Engineer: The surface this antibody Fv covers takes in a helix, a neighboring strand and the C-terminal end of its target, a bacterial GIY-YIG nuclease family protein.

The target sequence is: MFYVYVIYSKKFDKIYIGQTMDLEIRLEEHNDGLSNYTKKFIPWELVYSEKADTRSDALRREKQLKSSRGRSFIWNDIIGKDKY

The starting design is: VH: QVQLKESGPGLVAPSQSLSITCTVSGFSLTSKSVNWIRQPPGKGLEWLGMIYYDGDTRYNSALKSRLSITKDNSKSQVFLKMNSLQTDDTARYYCARGLFKFRRPSPPGYWGQGTLVTVSA VL: DIQMTQTTSSLSASLGDRVTISCRASHDIRNYLNWYQQKPDGTLKLLIYYANIDRSGVPSRFSGSGSGTDYSLTISNLEQEDVATYFCQQGRNFPATFGGGTKLEIK

In silico complex, binder last:
């Protein structure tokens, strides 16, 4: 099972889009400073996730989310509508 | 291996204060949050509050005036204090670690066994 | 505060059945929904978080679904070890409220 996910740093107003087989471990790595880009913007929270059955499907969805339209969806529909 | 264990007084008289200690291992209190949850006998779960990795706290508004959550990072201990106990505060009290380093409520992913506290005259 | 409702408080089923436990939030919780199993001895275990993310080590017969205000836990191929009380919990806003629980028994 693969997960395509989006994390958001509220403190720095940054997003990161990725895919993984183990979302719990990967989110922990991001917040422990073990990833180059994301260590700059700790803390991170999960704001979107979807399952993918294959690595190929996960990579395709990750690429779609990283596109201009995908990033607009994330900023407007996921982050923009979820204020707390 | 992540572990949490609650240690409390067992029996407490009404109007007194409750103090419970959660001793943790397998992780640092500077990296993850700890929640307190209780369950009265035969009833459901009630979230009481939590302490963040940086020491900030959140409380259930219904109990806020009576609750204090603190910690000692170097001793790997989290403390729950509740004042003005009544008989309906009888419950099993659990501490539980959040899965992630979130400011939003992180799911309690690792639970202690709970400790029973009985409030009786 | 966001209220969480599990309208079914008790449910009886047979081994091998597929059962569905429902949970409703008073407000949109945007998939910030967790499911817990409490065994008869009081032991608590997180099964599902973010509505449908499987916890490591949880049998694949457990699955979460739903969105908005309506969420479900499905247990396929029910086994004796699944006798427990199941709680939902929202994680969108503080306080992180629980549903009232659904007790599952094997008949």
């Amino acid at each position: 099972m693969f997960y395509v996910y989006v994390i958001y740093s509220k403190k720095f107003d940054k997003i990161y889009i990725g895919q993984t087989m183990d979302l719990e471990i990967r989110l922990e790595e991001h917040n422990d400073g073990l990833s180059n880009y994301t260590k700059k913007f700790i803390p991170w929270e999960l704001v979107y996730s979807e399952k993918a059955d294959t690595r190929s499907d996960a990579l395709r969805r990750e690429k779609q989310l990283k596109s201009s339209r995908g990033r607009s969806f994330i900023w407007n529909d996921i982050i923009g509508k979820d204020k707390y | 291996q992540v572990q949490l264990k609650e240690s409390g007084p067992g029996l407490v008289a009404p109007s007194q204060s409750l103090s419970i200690t959660c001793t943790v291992s397998g992780f640092s209190l500077t990296s993850k949050s700890v929640n307190w949850i209780r369950q009265p006998p035969g009833k459901g779960l009630e979230w009481l509050g939590m302490i963040y990795y940086d020491g900030d706290t959140r409380y259930n508004s219904a109990l806020k005036s009576r609750l204090s959550i603190t910690k000692d990072n170097s001793k790997s201990q989290v403390f729950l204090k509740m004042n003005s106990l009544q008989t309906d505060d009888t419950a099993r009290y659990y501490c539980a670690r959040g899965l992630f380093k979130f400011r939003r409520p992180s799911p309690p992913g690792y639970w202690g066994q709970g400790t029973l506290v009985t409030v009786s005259a | 505060d966001i209220q969480m409702t599990q309208t079914t408080s008790s449910l009886s089923a047979s081994l091998g059945d597929r059962v569905t436990i429902s949970c409703r939030a008073s407000h949109d919780i945007r998939n910030y929904l967790n499911w817990y199993q409490q065994k008869p001895d009081g032991t608590l275990k997180l099964l599902i978080y973010y509505a449908n993310i499987d916890r490591s080590g949880v049998p694949s017969r457990f699955s979460g679904s739903g969105s908005g205000t309506d969420y479900s836990l499905t247990i396929s191929n029910l086994e004796q070890e699944d006798v427990a009380t199941y709680f939902c919990q929202q994680g969108r806003n503080f306080p992180a409220t629980f549903g009232g629980g659904t007790k599952l028994e094997i008949k």

Analyst: That surface mixes acidic side chains with hydrophobic patches and exposed backbone. Every structure and outcome here is a model's prediction, untested by experiment. Numbering is sequential along each chain; binder residues carry VH or VL, and the rest are the target's.

Engineer: The first trial is VH F100Y, in CDR-H3, where the phenylalanine rests against E24 and L27. How does it look for binding?

Analyst: Very poor: predicted binding deteriorates sharply, so the starting design remains the current lead. The variant has no reliable placement on the target. Perhaps the added hydroxyl is costly to bury beside L27.

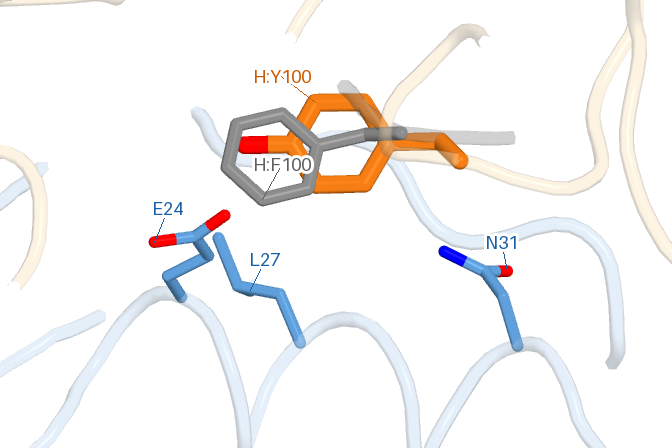
VH F100Y near E24, L27 and N31, with the old side chain gray, the new one orange and target residues blue. Here and below, any dashes link polar atoms that lie close in one sampled model; the discussion ignores those that don't recur across predictions.

Engineer: VL Y49F changes a framework residue grazing L23 and E24. With it comes VL Y50W in CDR-L2, where tyrosine covers L46, Y48 and S49 and hydrogen-bonds to the V47 backbone. Does the pair tend to improve or spoil binding?

Analyst: It tends to improve predicted binding, and both swaps enter the current lead. VL F49 settles against E24, while VL W50 covers the same strand residues without the hydrogen bond. Elsewhere, VH K32 gains a salt bridge to D32 and VL D54 loses one to K51. Better packing may outweigh the lost polar contacts, but neither swap can be credited alone.

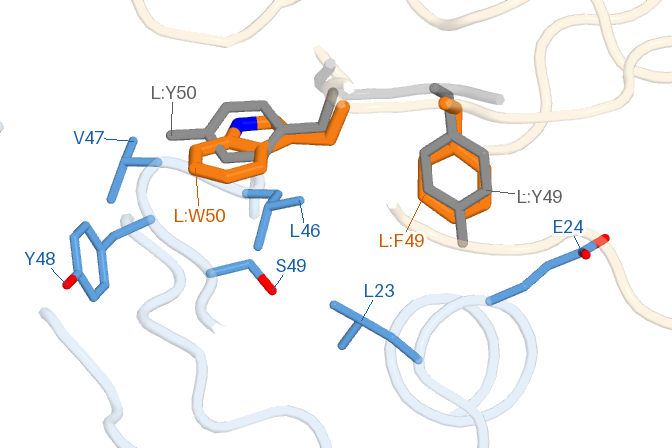
VL Y49F and VL Y50W with L23, E24 and L46 through S49.

Engineer: VL Y32W replaces a CDR-L1 tyrosine bonded to the L46 backbone, and VL S56L a CDR-L2 serine skimming D22 and E24. Is this variant a stronger binder than the current lead?

Analyst: No, it is predicted to be weaker. The tryptophan only brushes L46 and D82, while the leucine meets I25 and bonds to E24 through its backbone. VH K32 loses its bridge to D32. The lost polar contacts may matter, though either swap could be responsible.

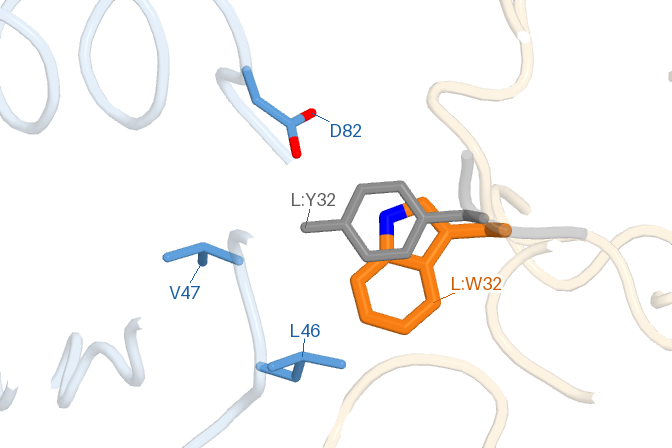
VL Y32W beside L46, V47 and D82.

Engineer: In CDR-H3, VH F102 lies against W44 and E45, and VH Y110 just reaches E24. Does VH F102L with VH Y110H give the target a stronger partner?

Analyst: No, a much weaker one in the prediction, with no dependable binding arrangement. Leucine may cover too little surface, or histidine may disturb the loop; the trial cannot separate them.

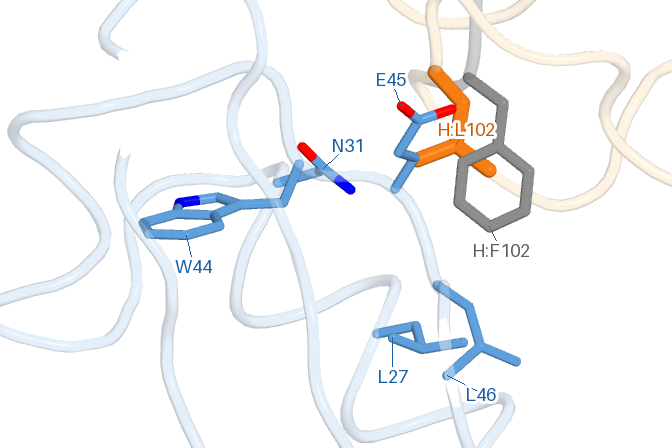
VH F102L laid onto the earlier design's pose, near L27, N31, W44, E45 and L46.

Engineer: VH K32, in CDR-H1, forms salt bridges with E28 and D32, and VH Y53, in CDR-H2, grazes P43. Compare VH K32Y plus VH Y53F with the current lead: which binds more tightly?

Analyst: The current lead, by a wide predicted margin. The binder shifts, VH Y32 scarcely reaches E28, and VH F53 makes no lasting contact. VH K101 picks up D32, but VH R104 loses its bridge to D82. Removing a positive charge beside acids is a plausible cause, though not an isolated one.

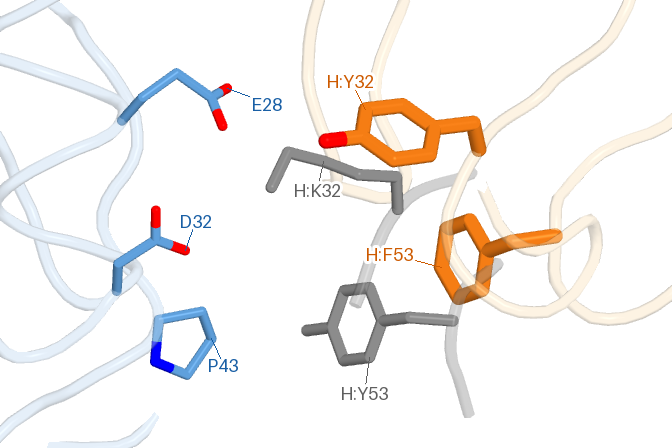
VH K32Y and VH Y53F with E28, D32 and P43.

Engineer: VH F100 still rests on E24 and L27. True or false: VH F100Y, made now in the current lead, would favor binding.

Analyst: False; it is predicted to disfavor binding strongly. Again no trustworthy pose emerges, which suggests the hydroxyl is unwelcome with either light chain.

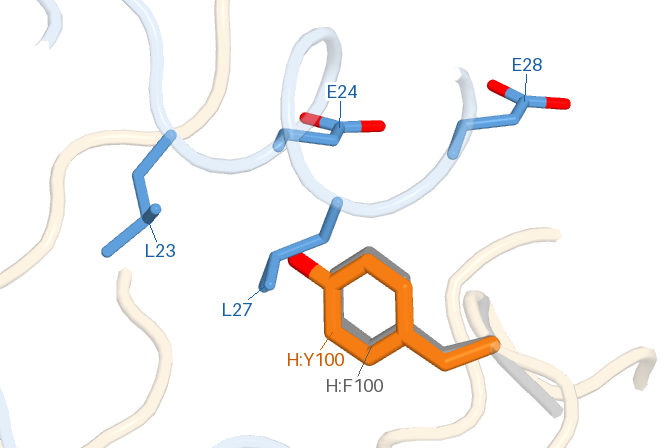
VH F100Y laid onto the earlier design's pose, near L23, E24, L27 and E28.

Engineer: VL N52, in CDR-L2, lies against K51 and bonds to it through the backbone. How does VL N52D look?

Analyst: Very poor: predicted binding falls steeply, and the pose is uncertain. An acid might seem suited to a lysine, but E50 is next door, and aspartate gives up the amide's ability to donate hydrogen bonds. Either could contribute.

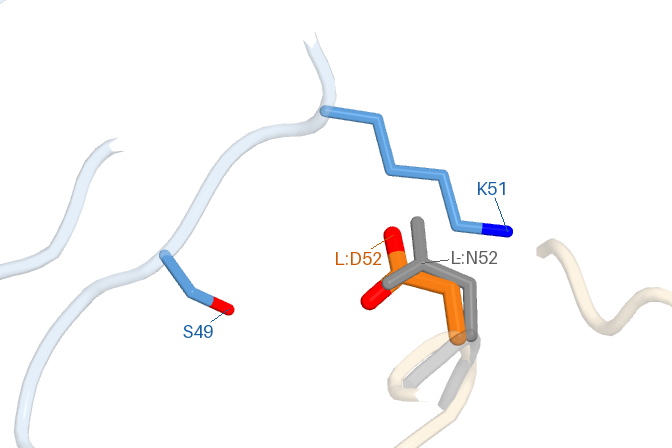
VL N52D beside S49 and K51.

Engineer: VH Y110 has only its slight contact with E24. Does VH Y110L alone tend to improve or spoil binding?

Analyst: It spoils predicted binding badly. Leucine makes no persistent target contact, and VH K32 no longer lies against E28. Those small changes hardly explain the drop; the tyrosine may support the shape of CDR-H3.

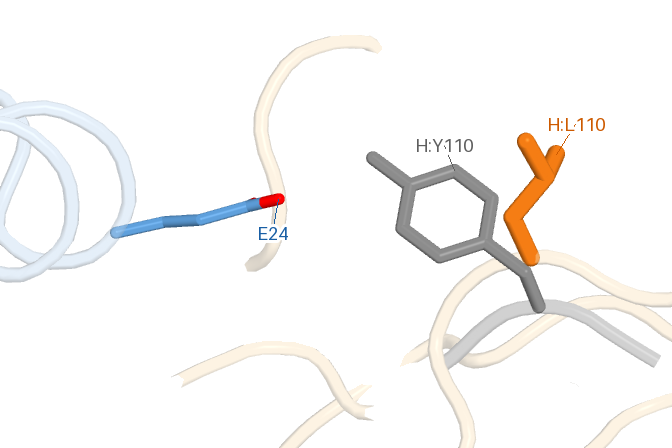
VH Y110L near E24.

Engineer: VL R30, in CDR-L1, hydrogen-bonds to the D77 backbone and leans on D82. Is VL R30K a stronger binder?

Analyst: No, far weaker by prediction. Lysine only skims K81, and VL W50 slips off Y48 and S49. The charge is unchanged, so arginine's reach and broad hydrogen-bonding group probably matter.

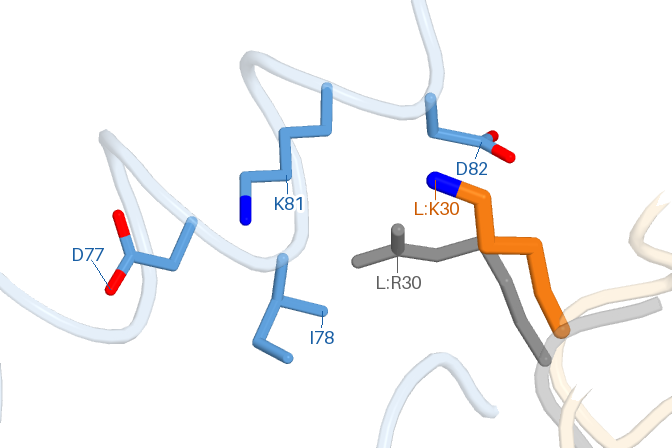
VL R30K with D77, I78, K81 and D82.

Engineer: VL I53, in CDR-L2, nestles against Y3 and L23. Does VL I53L give the target a stronger partner?

Analyst: No, a far weaker one is expected, with no convincing placement. The side chains are equal in size, so isoleucine's branching near the backbone may be what fits this patch.

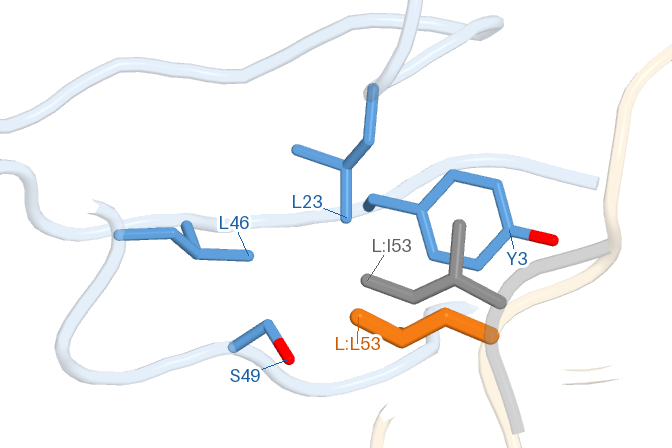
VL I53L near Y3, L23, L46 and S49.

Engineer: VL Y32 still bonds to the L46 backbone. Which binds more tightly, VL Y32N or the current lead?

Analyst: Neither; they look about equivalent in the prediction, so the current lead stays. Asparagine holds no steady contact, while VH R104 gains a bond to the D82 backbone. The tyrosine's bond seems dispensable, or its loss is offset.

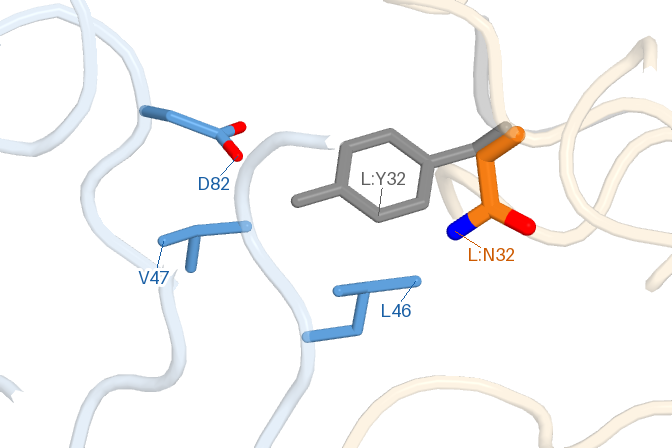
VL Y32N with L46, V47 and D82.

Engineer: VH R103, in CDR-H3, lies against the terminal Y84. True or false: VH R103W would favor binding.

Analyst: True, as modelled, and it joins the current lead. The pose shifts, with tryptophan on L27 and L46 and VH F102 now against N31, I42 and P43. Covering the leucines with a large ring probably outweighs the loss of VH K32's bridge to D32.

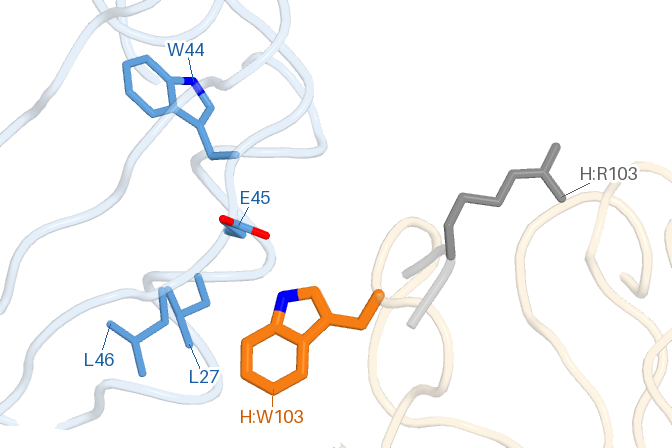
VH R103W near L27, W44, E45 and L46, with the old binder laid onto the new pose.

Engineer: In that new pose, VL Y32 keeps its bond to the L46 backbone. How does VL Y32R look?

Analyst: Promising: predicted binding improves, and the swap is carried forward. Arginine forms a salt bridge with D82, and VH F100 gains contact with E28. A long positive side chain likely suits this acid, offering a pairing that tyrosine, tryptophan and asparagine cannot.

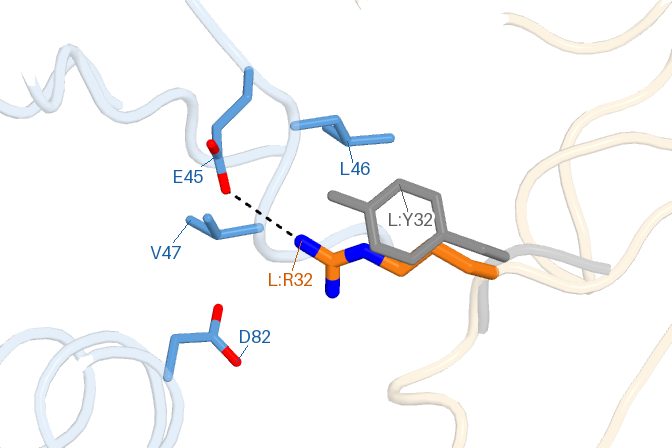
VL Y32R with E45, L46, V47 and D82.

Engineer: VH F102 now covers N31, I42 and P43. Does VH F102P tend to improve or spoil binding?

Analyst: It tends to spoil it in the prediction. Proline keeps N31 and P43 but loses I42, although VH W103 gains a bond to the W44 backbone. The larger aromatic ring probably fills this site better.

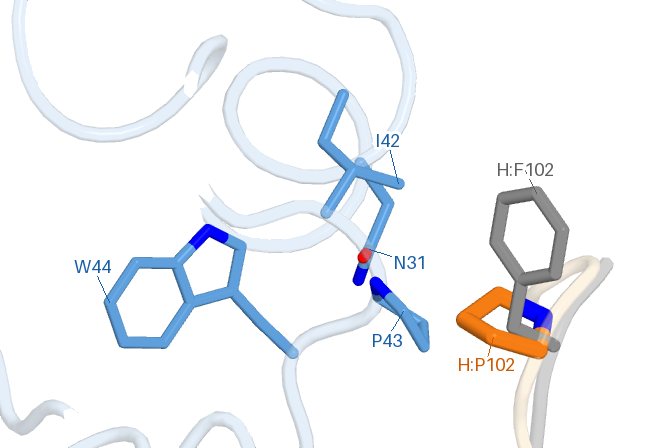
VH F102P beside N31, I42, P43 and W44.

Engineer: VL D54, in CDR-L2, bonds to Y3 through backbone and side chain, and currently has its salt bridge to K51. Is VL D54I a stronger binder?

Analyst: No, predicted binding is about equivalent, and the swap is not kept. The backbone bond to Y3 survives, and VL G64 replaces VL N52 in bonding to K51. The acidic side chain apparently adds little overall.

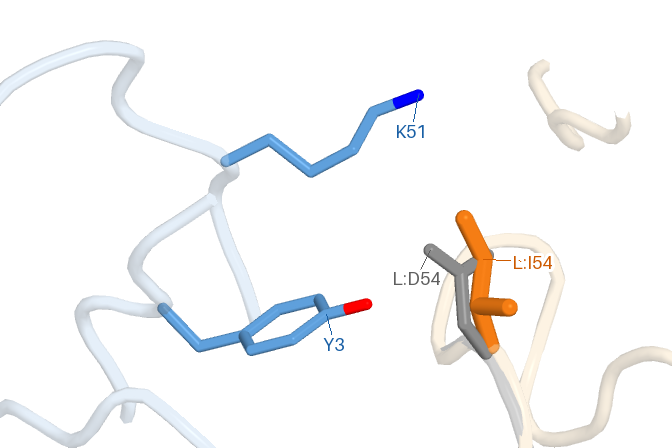
VL D54I with Y3 and K51.

Engineer: VL N52 now hydrogen-bonds to S49 as well as K51. Does VL N52Y give the target a stronger partner?

Analyst: No, a much weaker predicted partner. Yet tyrosine keeps those bonds, adds one to the E50 backbone, and spreads over S49, E50 and K51, while VL I53 loses touch with S49. The contacts do not explain the drop. Taken with aspartate, it suggests a need for a small, neutral side chain.

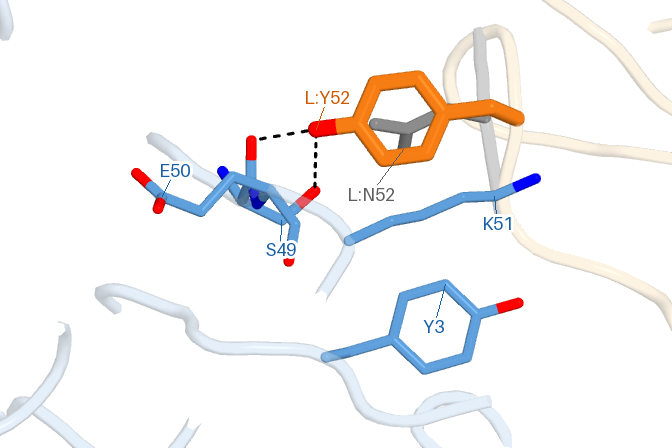
VL N52Y near Y3, S49, E50 and K51.

Engineer: VL S56 now hydrogen-bonds to D22 and, through its backbone, to E24. Which binds more tightly, VL S56L alone or the current lead?

Analyst: The current lead is predicted to, by far. Leucine keeps the backbone bond and touches E24 and I25, but loses the D22 bond, and VL W50 leaves V47 and Y48. Its bulk may displace CDR-L2, which would also fit the earlier paired trial.

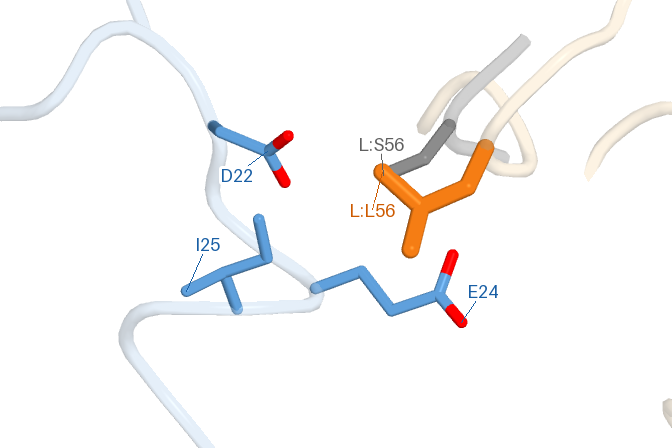
VL S56L beside D22, E24 and I25.

Engineer: Which design is best overall?

Analyst: The one carrying VL Y49F, VL Y50W, VH R103W and VL Y32R. It is predicted to bind far better than the start, with a confidently modelled interface.

Its sequence is: VH: QVQLKESGPGLVAPSQSLSITCTVSGFSLTSKSVNWIRQPPGKGLEWLGMIYYDGDTRYNSALKSRLSITKDNSKSQVFLKMNSLQTDDTARYYCARGLFKFWRPSPPGYWGQGTLVTVSA VL: DIQMTQTTSSLSASLGDRVTISCRASHDIRNRLNWYQQKPDGTLKLLIFWANIDRSGVPSRFSGSGSGTDYSLTISNLEQEDVATYFCQQGRNFPATFGGGTKLEIK

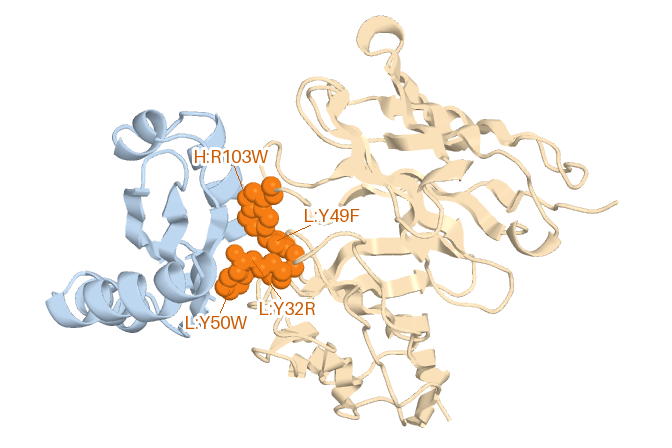
The whole final complex, with the target pale blue, the binder pale orange and side chains that differ from the start as orange spheres.

Engineer: What does this target want from a binder?

Analyst: The predictions favor aromatic cover in the middle: VH F100 on E24 and L27, VH W103 on L27 and L46, and VH F102 on N31, I42 and P43. VL F49 on E24 and VL W50 along L46 through S49 are supported only as a pair. Around these, positive side chains meet acids: VL R30 and VL R32 at D82, VH K32 at E28, and the unvaried VL R55 at E24.

In CDR-L2 they favor isoleucine at VL 53 against Y3 and L23, and small, neutral, polar residues at VL 52 and VL 56, while VL 54 tolerates isoleucine. They argue against a hydroxyl at VH 100, proline at VH 102, leucine at VH 110, and even the conservative-looking VL R30K and VL I53L. Extra contacts alone are no assurance of better predicted binding.